Interviewer: A single acidic residue on a target helix draws three side chains from the antibody's heavy chain. Which protein is this, and which residue?

Designer: The target is the MpsC domain-containing protein of a Na+-translocating membrane potential-generating system, from Bacillales. Its structure with the antibody, like every outcome discussed here, is computed; nothing has been measured at the bench.

Interviewer: Then here are both partners, numbered sequentially along each chain.

Target: MEKSIQSELSSYIGRLFRDNFGKGPASVYVSIKADYVVIHLRDFLAPMERVLVSKHQNLMVEETRDLLMEELLPDIKATLRVRLDTEIDELYYDWSLSNRSGIILARINANELKEEDDYPEKDNVHEPFAE

Starting antibody, VH and VL: VH: QVQLVQSGAEVKKPGASVKVSCKASGYTFILLNFSWVRQAPGQGLEWMGVIYAGSSTEYAQKLQGRVTMTTDTSTSTAYMELRSLRSDDTAVYYCARYKVLGLDVWGQGTTVTVSS VL: DIQMTQSPSSLSASVGDRVTITCRASEDIMSFFSWYQQKPGKAPKLLIYAASILQTGVPSRFSGSGSGTDFTLTISSLQPEDFATYYCQQTYDLPTFGQGTKLEIK

Folding the sequences together gives this model.
Amino acid sequence: MEKSIQSELSSYIGRLFRDNFGKGPASVYVSIKADYVVIHLRDFLAPMERVLVSKHQNLMVEETRDLLMEELLPDIKATLRVRLDTEIDELYYDWSLSNRSGIILARINANELKEEDDYPEKDNVHEPFAE
Amino acid sequence: QVQLVQSGAEVKKPGASVKVSCKASGYTFILLNFSWVRQAPGQGLEWMGVIYAGSSTEYAQKLQGRVTMTTDTSTSTAYMELRSLRSDDTAVYYCARYKVLGLDVWGQGTTVTVSS
Amino acid sequence: DIQMTQSPSSLSASVGDRVTITCRASEDIMSFFSWYQQKPGKAPKLLIYAASILQTGVPSRFSGSGSGTDFTLTISSLQPEDFATYYCQQTYDLPTFGQGTKLEIK
Repeated sequence: MEKSIQSELSSYIGRLFRDNFGKGPASVYVSIKADYVVIHLRDFLAPMERVLVSKHQNLMVEETRDLLMEELLPDIKATLRVRLDTEIDELYYDWSLSNRSGIILARINANELKEEDDYPEKDNVHEPFAE
Repeated sequence: QVQLVQSGAEVKKPGASVKVSCKASGYTFILLNFSWVRQAPGQGLEWMGVIYAGSSTEYAQKLQGRVTMTTDTSTSTAYMELRSLRSDDTAVYYCARYKVLGLDVWGQGTTVTVSS
Repeated sequence: DIQMTQSPSSLSASVGDRVTITCRASEDIMSFFSWYQQKPGKAPKLLIYAASILQTGVPSRFSGSGSGTDFTLTISSLQPEDFATYYCQQTYDLPTFGQGTKLEIK
């Protein structure tokens, strides 16, 4: 049985994090629906980061993770593009240290770039609430 | 860009130890993971181990107990020490940056000769 | 340990030829796989990681494919600078290299 694309991406992200941050997340869940890929990470903090969180230094941990994540984004984006055979329109990530979780969210262009009649509002789709 | 410069050639006797250095330059040392790979004369590549940022290590099973990998962030230098040398440890030793599940930047290599 | 077996061990080809080198893993390694090029007296150079992703600066005539146990490196139109030894590597578990494929001028 061929492994699912979600399983393969989960393994890739887990190994990428372990190899570049010294500790991988305990779990990685990948969901692919419509125009989105959601990658949910749990329990990814290294021992030193856990100490900093216990000392209420959450912002320092988040800023450090952001800096390091920016170095990995090109490779994550390339992997998603190749494995999903689509362009990645937007890529986001964030951390919730109180929930011991992180998220990587990719918006993909399922229609490919060749189609001329792209939707303006995608257009029919509710955008996030204007702030 | 990132460059890795290794220490010079060494000649050792069986039973001795060797410590090869690998200095990184070109930008900050902050997230470098280093693998060491060796190549005996006329042979293929053999992975030896890796030291991750944060100092955890993984070593090839064959070398477990004989090898130690360390880093010194103040000098941007990675080290590999191989102990209890044998003639079949004669090889070129490479350091390489470990990123994206691959070795994307390599040092020039250090020849270690263990005379029998 | 996971064994990586390359085919062929050596190969002669002319400039302009299409060249294919294969590598087989002893167990399923998904796409945790890379290709390297090495010229005599020089360090290896990463060509492809994650089975099919081209490293920055590598010419587009190189491509990689495969997943699971069977992997292929293709050079679409061989150039003089491509004569070298090619190594595969798995990174699924403790990394191991294939034995190498020497590509020579015919």

Designer: The acidic residue is target D19. In the starting model, VH N33, Y52 and Y98 all hydrogen-bond to it. Nearby, VH L101 and VL F32 lie against target Y12, while VL M30 covers target K3 and E8. This antibody is the first template.

Interviewer: Start in CDR-L1 with the swap M30F in VL. How does the mutant do?

Designer: Computed binding goes down sharply, so the template stays. M30 rests on target K3 and E8, but the model cannot place F30 reliably. Those old contacts alone don't explain so large a drop.

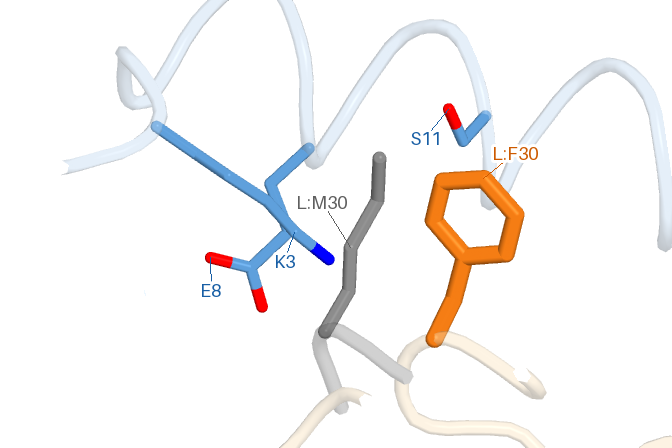
VL M30F near target K3, E8 and S11, with the old side chain in gray, the new one in orange and the target in blue. In every panel, a dashed line is a polar contact in that particular model; the discussion ignores those that don't recur across predictions.

Interviewer: What if M30F is joined by a framework swap, making M30F/Y49W in VL?

Designer: Again computed binding falls a long way, and the template is unchanged. Y49 only grazes target D75 and A78 beforehand, and neither new side chain gets a dependable position. M30F alone fares just as badly, so W49 offers no visible rescue, but its own effect can't be read from this pair.

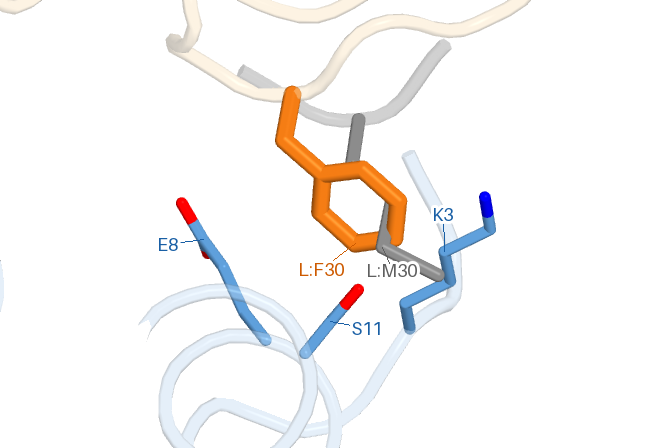
VL M30F, from the mutant that also carries Y49W, beside target K3, E8 and S11.

Interviewer: Over to CDR-H3, and a subtle swap: L101I in VH.

Designer: That sends computed binding down, though less steeply, and L101 is kept. L101 sits against target Y12; I101 has no trustworthy placement. The two side chains are equally greasy and equal in size, so the likely difference is shape: isoleucine branches closer to the backbone and may fit less well against Y12.

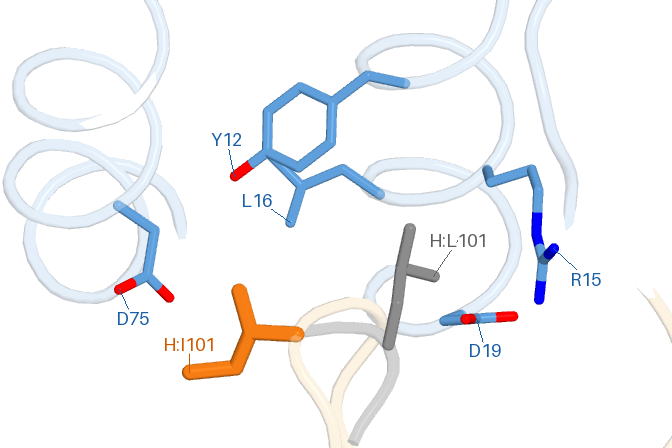
VH L101I and the surrounding target residues Y12, R15, L16, D19 and D75.

Interviewer: Now four swaps at once: L31I/Y52L/S56I in VH, with D28W in VL.

Designer: Computed binding goes up, and this mutant becomes the template. The antibody settles into a shifted pose. VH I31 touches target N20 as well as L68, and its backbone hydrogen-bonds to target E71. Unchanged VH I30 now reaches target L67 and L68, with a backbone hydrogen bond to E71 too. L52 gives up Y52's hydrogen bond to target D19 but still lies against it. I56 just reaches target G22, and VL W28 covers target M1 and K3, while VL M30 lets go of K3. The gain probably reflects more nonpolar contact overall, but the credit belongs to the group.

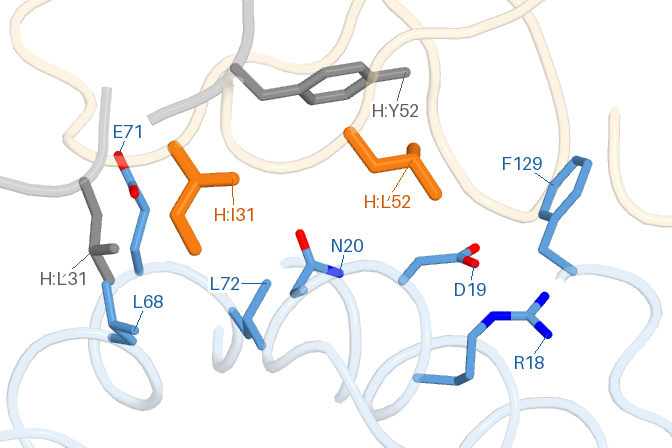
VH L31I and Y52L near target D19, N20, L68 and E71.

Interviewer: On that new template, take S31D/D93P in VL, one swap in CDR-L1 and one in CDR-L3.

Designer: Computed binding goes down, and the template holds. S31 hydrogen-bonds to target E8. D31 forms a salt bridge with target R83, yet it also puts a negative charge close to E8, and that repulsion may cost more than the bridge returns. Position 93 has no steady contact before or after, so its share is unknown.

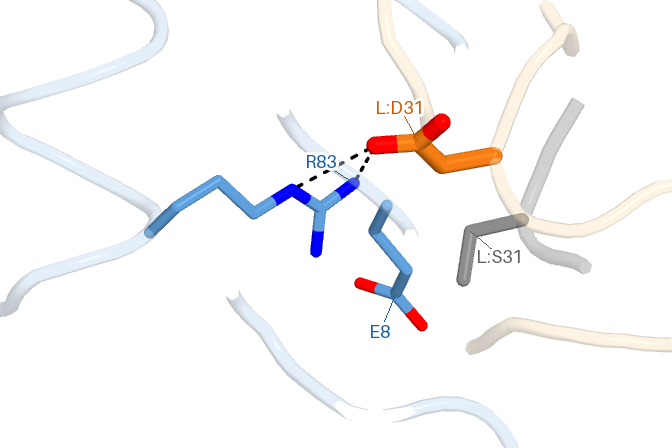
VL S31D between target E8 and R83.

Interviewer: Another foursome: I30L/E58I/Y98T in VH, plus D93G in VL.

Designer: Computed binding drops steeply; none of these swaps is kept. In the template, VH I30 nestles against target L67, L68 and E71, and VH Y98 hydrogen-bonds to target R15 and D19. VH E58 and VL D93 have no steady contact. The mutant can't be placed with confidence, so the contacts don't show which swap does the harm.

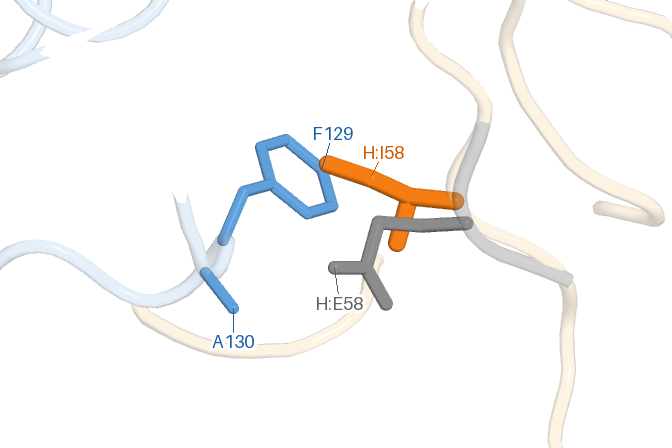
VH E58I laid onto the earlier design's pose, near target F129 and A130.

Interviewer: Back to VL position 31, with S31E by itself.

Designer: Down again for computed binding, and S31 remains. The longer acid reaches a salt bridge with target K3, but it also presses against target E8, where serine had made a hydrogen bond. Like charges side by side are the probable cost, and here no second swap clouds the picture.

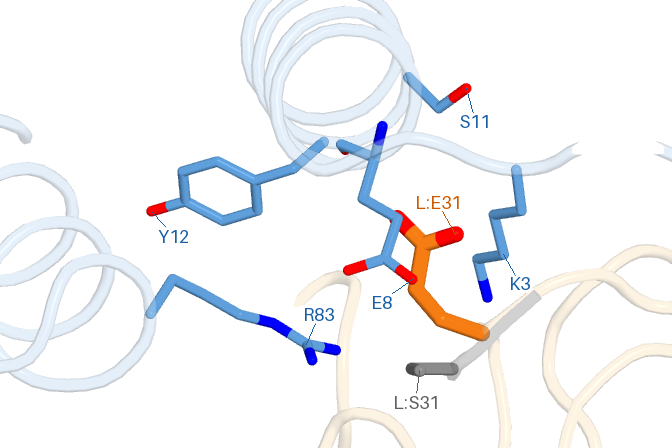
VL S31E among target K3, E8, S11, Y12 and R83.

Interviewer: Next, I31E/Y98P in VH together with F32N/Y92F in VL.

Designer: This mutant loses computed binding heavily, and the template carries on. VH I31 had been resting on target N20 and L68, VH Y98 bonding to R15 and D19, and VL F32 covering S11, Y12 and R15; VL Y92 merely brushed R15. No reliable pose replaces them. Placing a charged E31 by greasy L68 is a plausible problem, but four swaps together can't prove it.

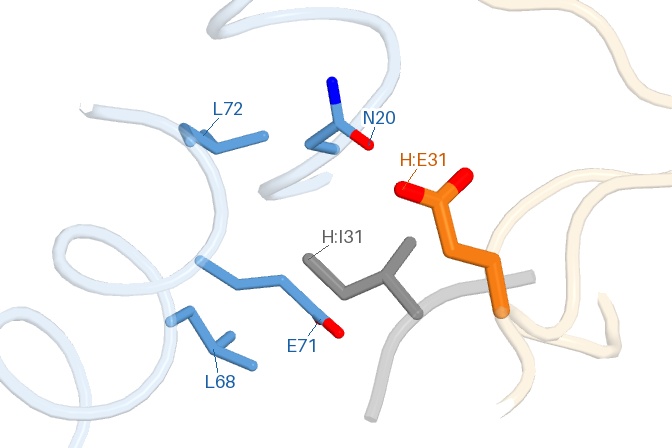
VH I31E laid onto the earlier design's pose, near target N20, L68, E71 and L72.

Interviewer: What does VL W28 contribute? Try W28S.

Designer: Computed binding barely moves, so the mutant isn't adopted and W28 stays. The tryptophan lies over target M1 and K3, whereas S28 holds nothing steadily. Meanwhile VL M30 moves onto K3, which may make up for the lost contact.

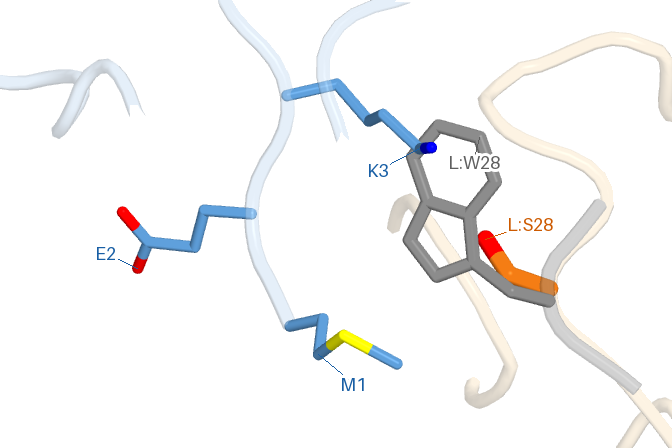
VL W28S beside target M1, E2 and K3.

Interviewer: And Y98V in VH, tested alone?

Designer: A steep fall in computed binding, and Y98 is retained. The tyrosine hydrogen-bonds to target R15 and D19 and also rests on D19. Valine can't be placed reliably there. Its side chain has no polar group to offer those two charged residues, which may be why it suits the spot poorly.

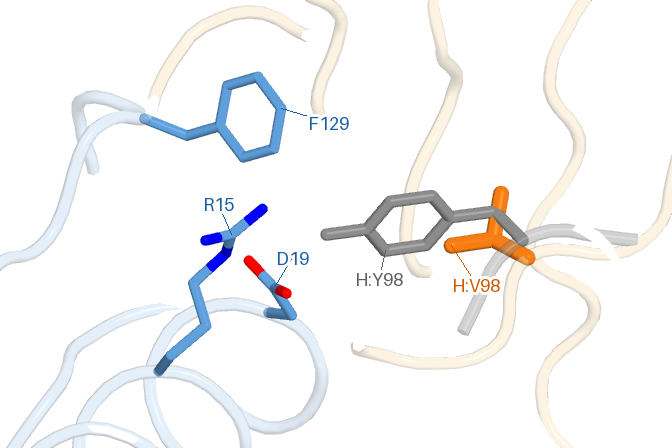
VH Y98V laid onto the earlier design's pose, near target R15, D19 and F129.

Interviewer: Two swaps in CDR-L1, then: W28D/M30F in VL.

Designer: Computed binding stays about level, and the template is not replaced. D28 only skims target K3, where W28 had covered M1 and K3. F30 touches target K3 and E8, where M30 had leaned on S11. One aromatic contact may simply be traded for another, though the pair doesn't separate the two effects.

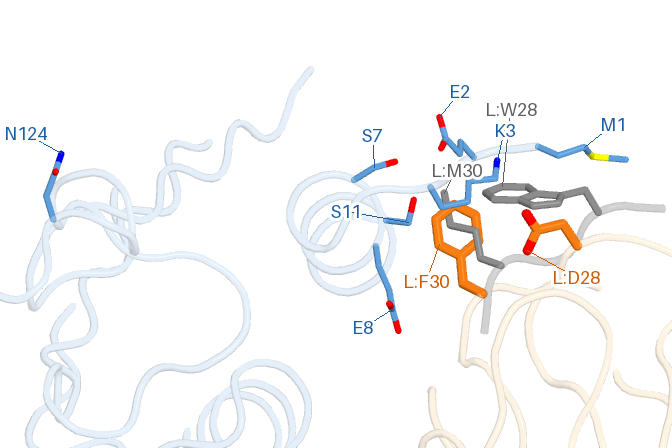
VL W28D and M30F near target M1, K3, S7, E8 and S11.

Interviewer: Now I30V/L101W in VH with F32Q/P95L in VL.

Designer: Computed binding plunges, and all four are dropped. VH I30 had been set against target L67, L68 and E71, VH L101 against Y12, and VL F32 against S11, Y12 and R15; VL P95 had no steady contact. The model finds no dependable arrangement for the mutant. Three contact positions change at once, so no single swap can be blamed.

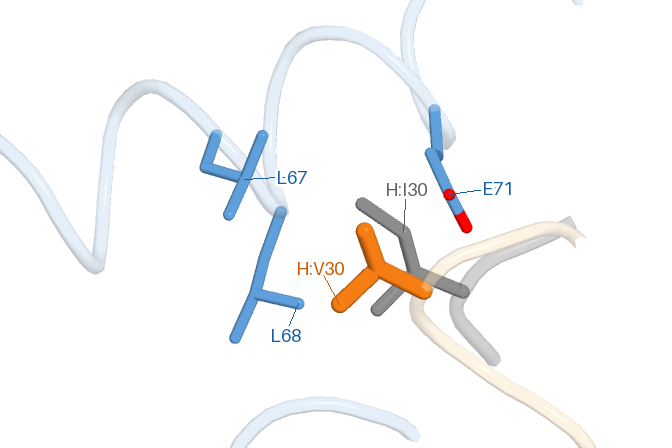
VH I30V near target L67, L68 and E71.

Interviewer: M30F in VL once more, now alone on the current template, with W28 in place.

Designer: This time computed binding goes up, and the mutant is the new template. M30 touches only target S11, while F30 spreads over M1, K3, S7 and E8. VH I56 also firms up against target G22. The larger aromatic side chain probably covers more of the helix and the chain's start. The same swap fails on the starting design, so its value depends on its surroundings; the contacts don't say exactly how.

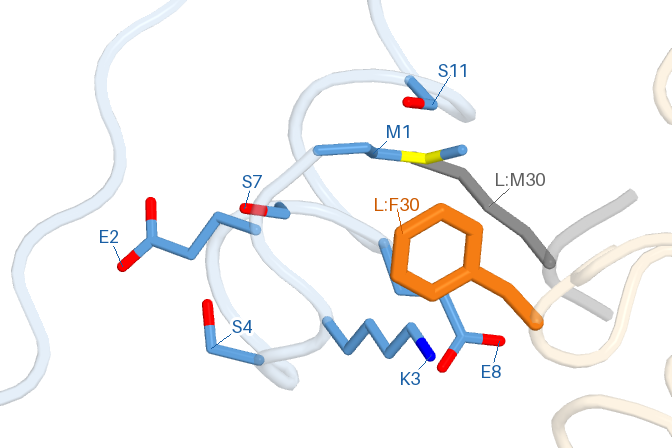
VL M30F near target M1, K3, S7, E8 and S11.

Interviewer: From there, Y98S in VH with Y49W in VL.

Designer: Computed binding goes up again, and both swaps enter the template. S98 gives up the tyrosine's contacts with target D19 and makes no steady ones of its own. W49 now lies firmly against target D75 and A78, VL S31 adds contact with R83, and VL I53 with A78. The bigger tryptophan surface may outweigh what is lost at D19, but the two swaps aren't tested apart.

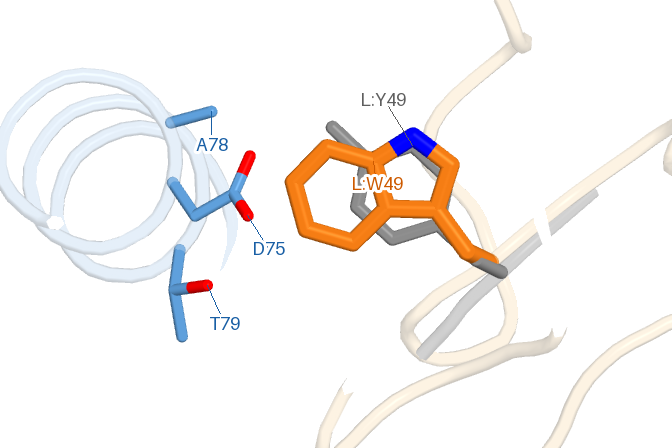
VL Y49W near target D75, A78 and T79.

Interviewer: So which antibody stands as the overall best?

Designer: That last mutant, with computed binding far above the starting design's.

Final antibody, VH and VL: VH: QVQLVQSGAEVKKPGASVKVSCKASGYTFIILNFSWVRQAPGQGLEWMGVILAGSITEYAQKLQGRVTMTTDTSTSTAYMELRSLRSDDTAVYYCARSKVLGLDVWGQGTTVTVSS VL: DIQMTQSPSSLSASVGDRVTITCRASEWIFSFFSWYQQKPGKAPKLLIWAASILQTGVPSRFSGSGSGTDFTLTISSLQPEDFATYYCQQTYDLPTFGQGTKLEIK

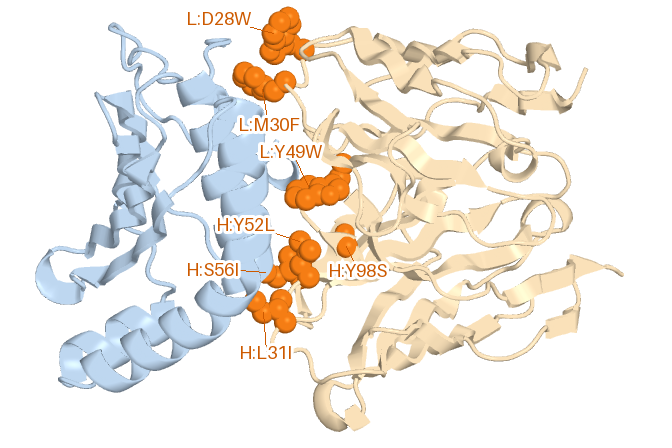
The whole final complex, with the target in pale blue, the antibody in pale orange and the side chains changed from the start as orange spheres.

Interviewer: What, then, does this target want from a binder?

Designer: The predictions favor greasy side chains from VH at the helix ends: I30 and I31 by target L67 and L68, L52 against D19, and I56 by G22. These gains arrive as a group, and the alternatives at 30 and 31 fail only in company. VH L101 should stay leucine against Y12, since isoleucine alone lowers computed binding.

From VL, aromatics are favored. F32 covers target S11 and Y12, though its polar replacements are tested only alongside other swaps. F30 spans M1 to E8, but helps only once the template has changed. W49 reaches D75 and A78, with its benefit still tied to S98. W28 touches M1 and K3, yet serine does about as well.

VL 31 calls for a small, neutral, polar residue such as serine, which bonds to E8 and R83. Avoid acids there: both lower computed binding, despite their salt bridges. At VH 98, avoid valine; serine is acceptable alongside W49. Whether any of this holds in a real complex remains unknown.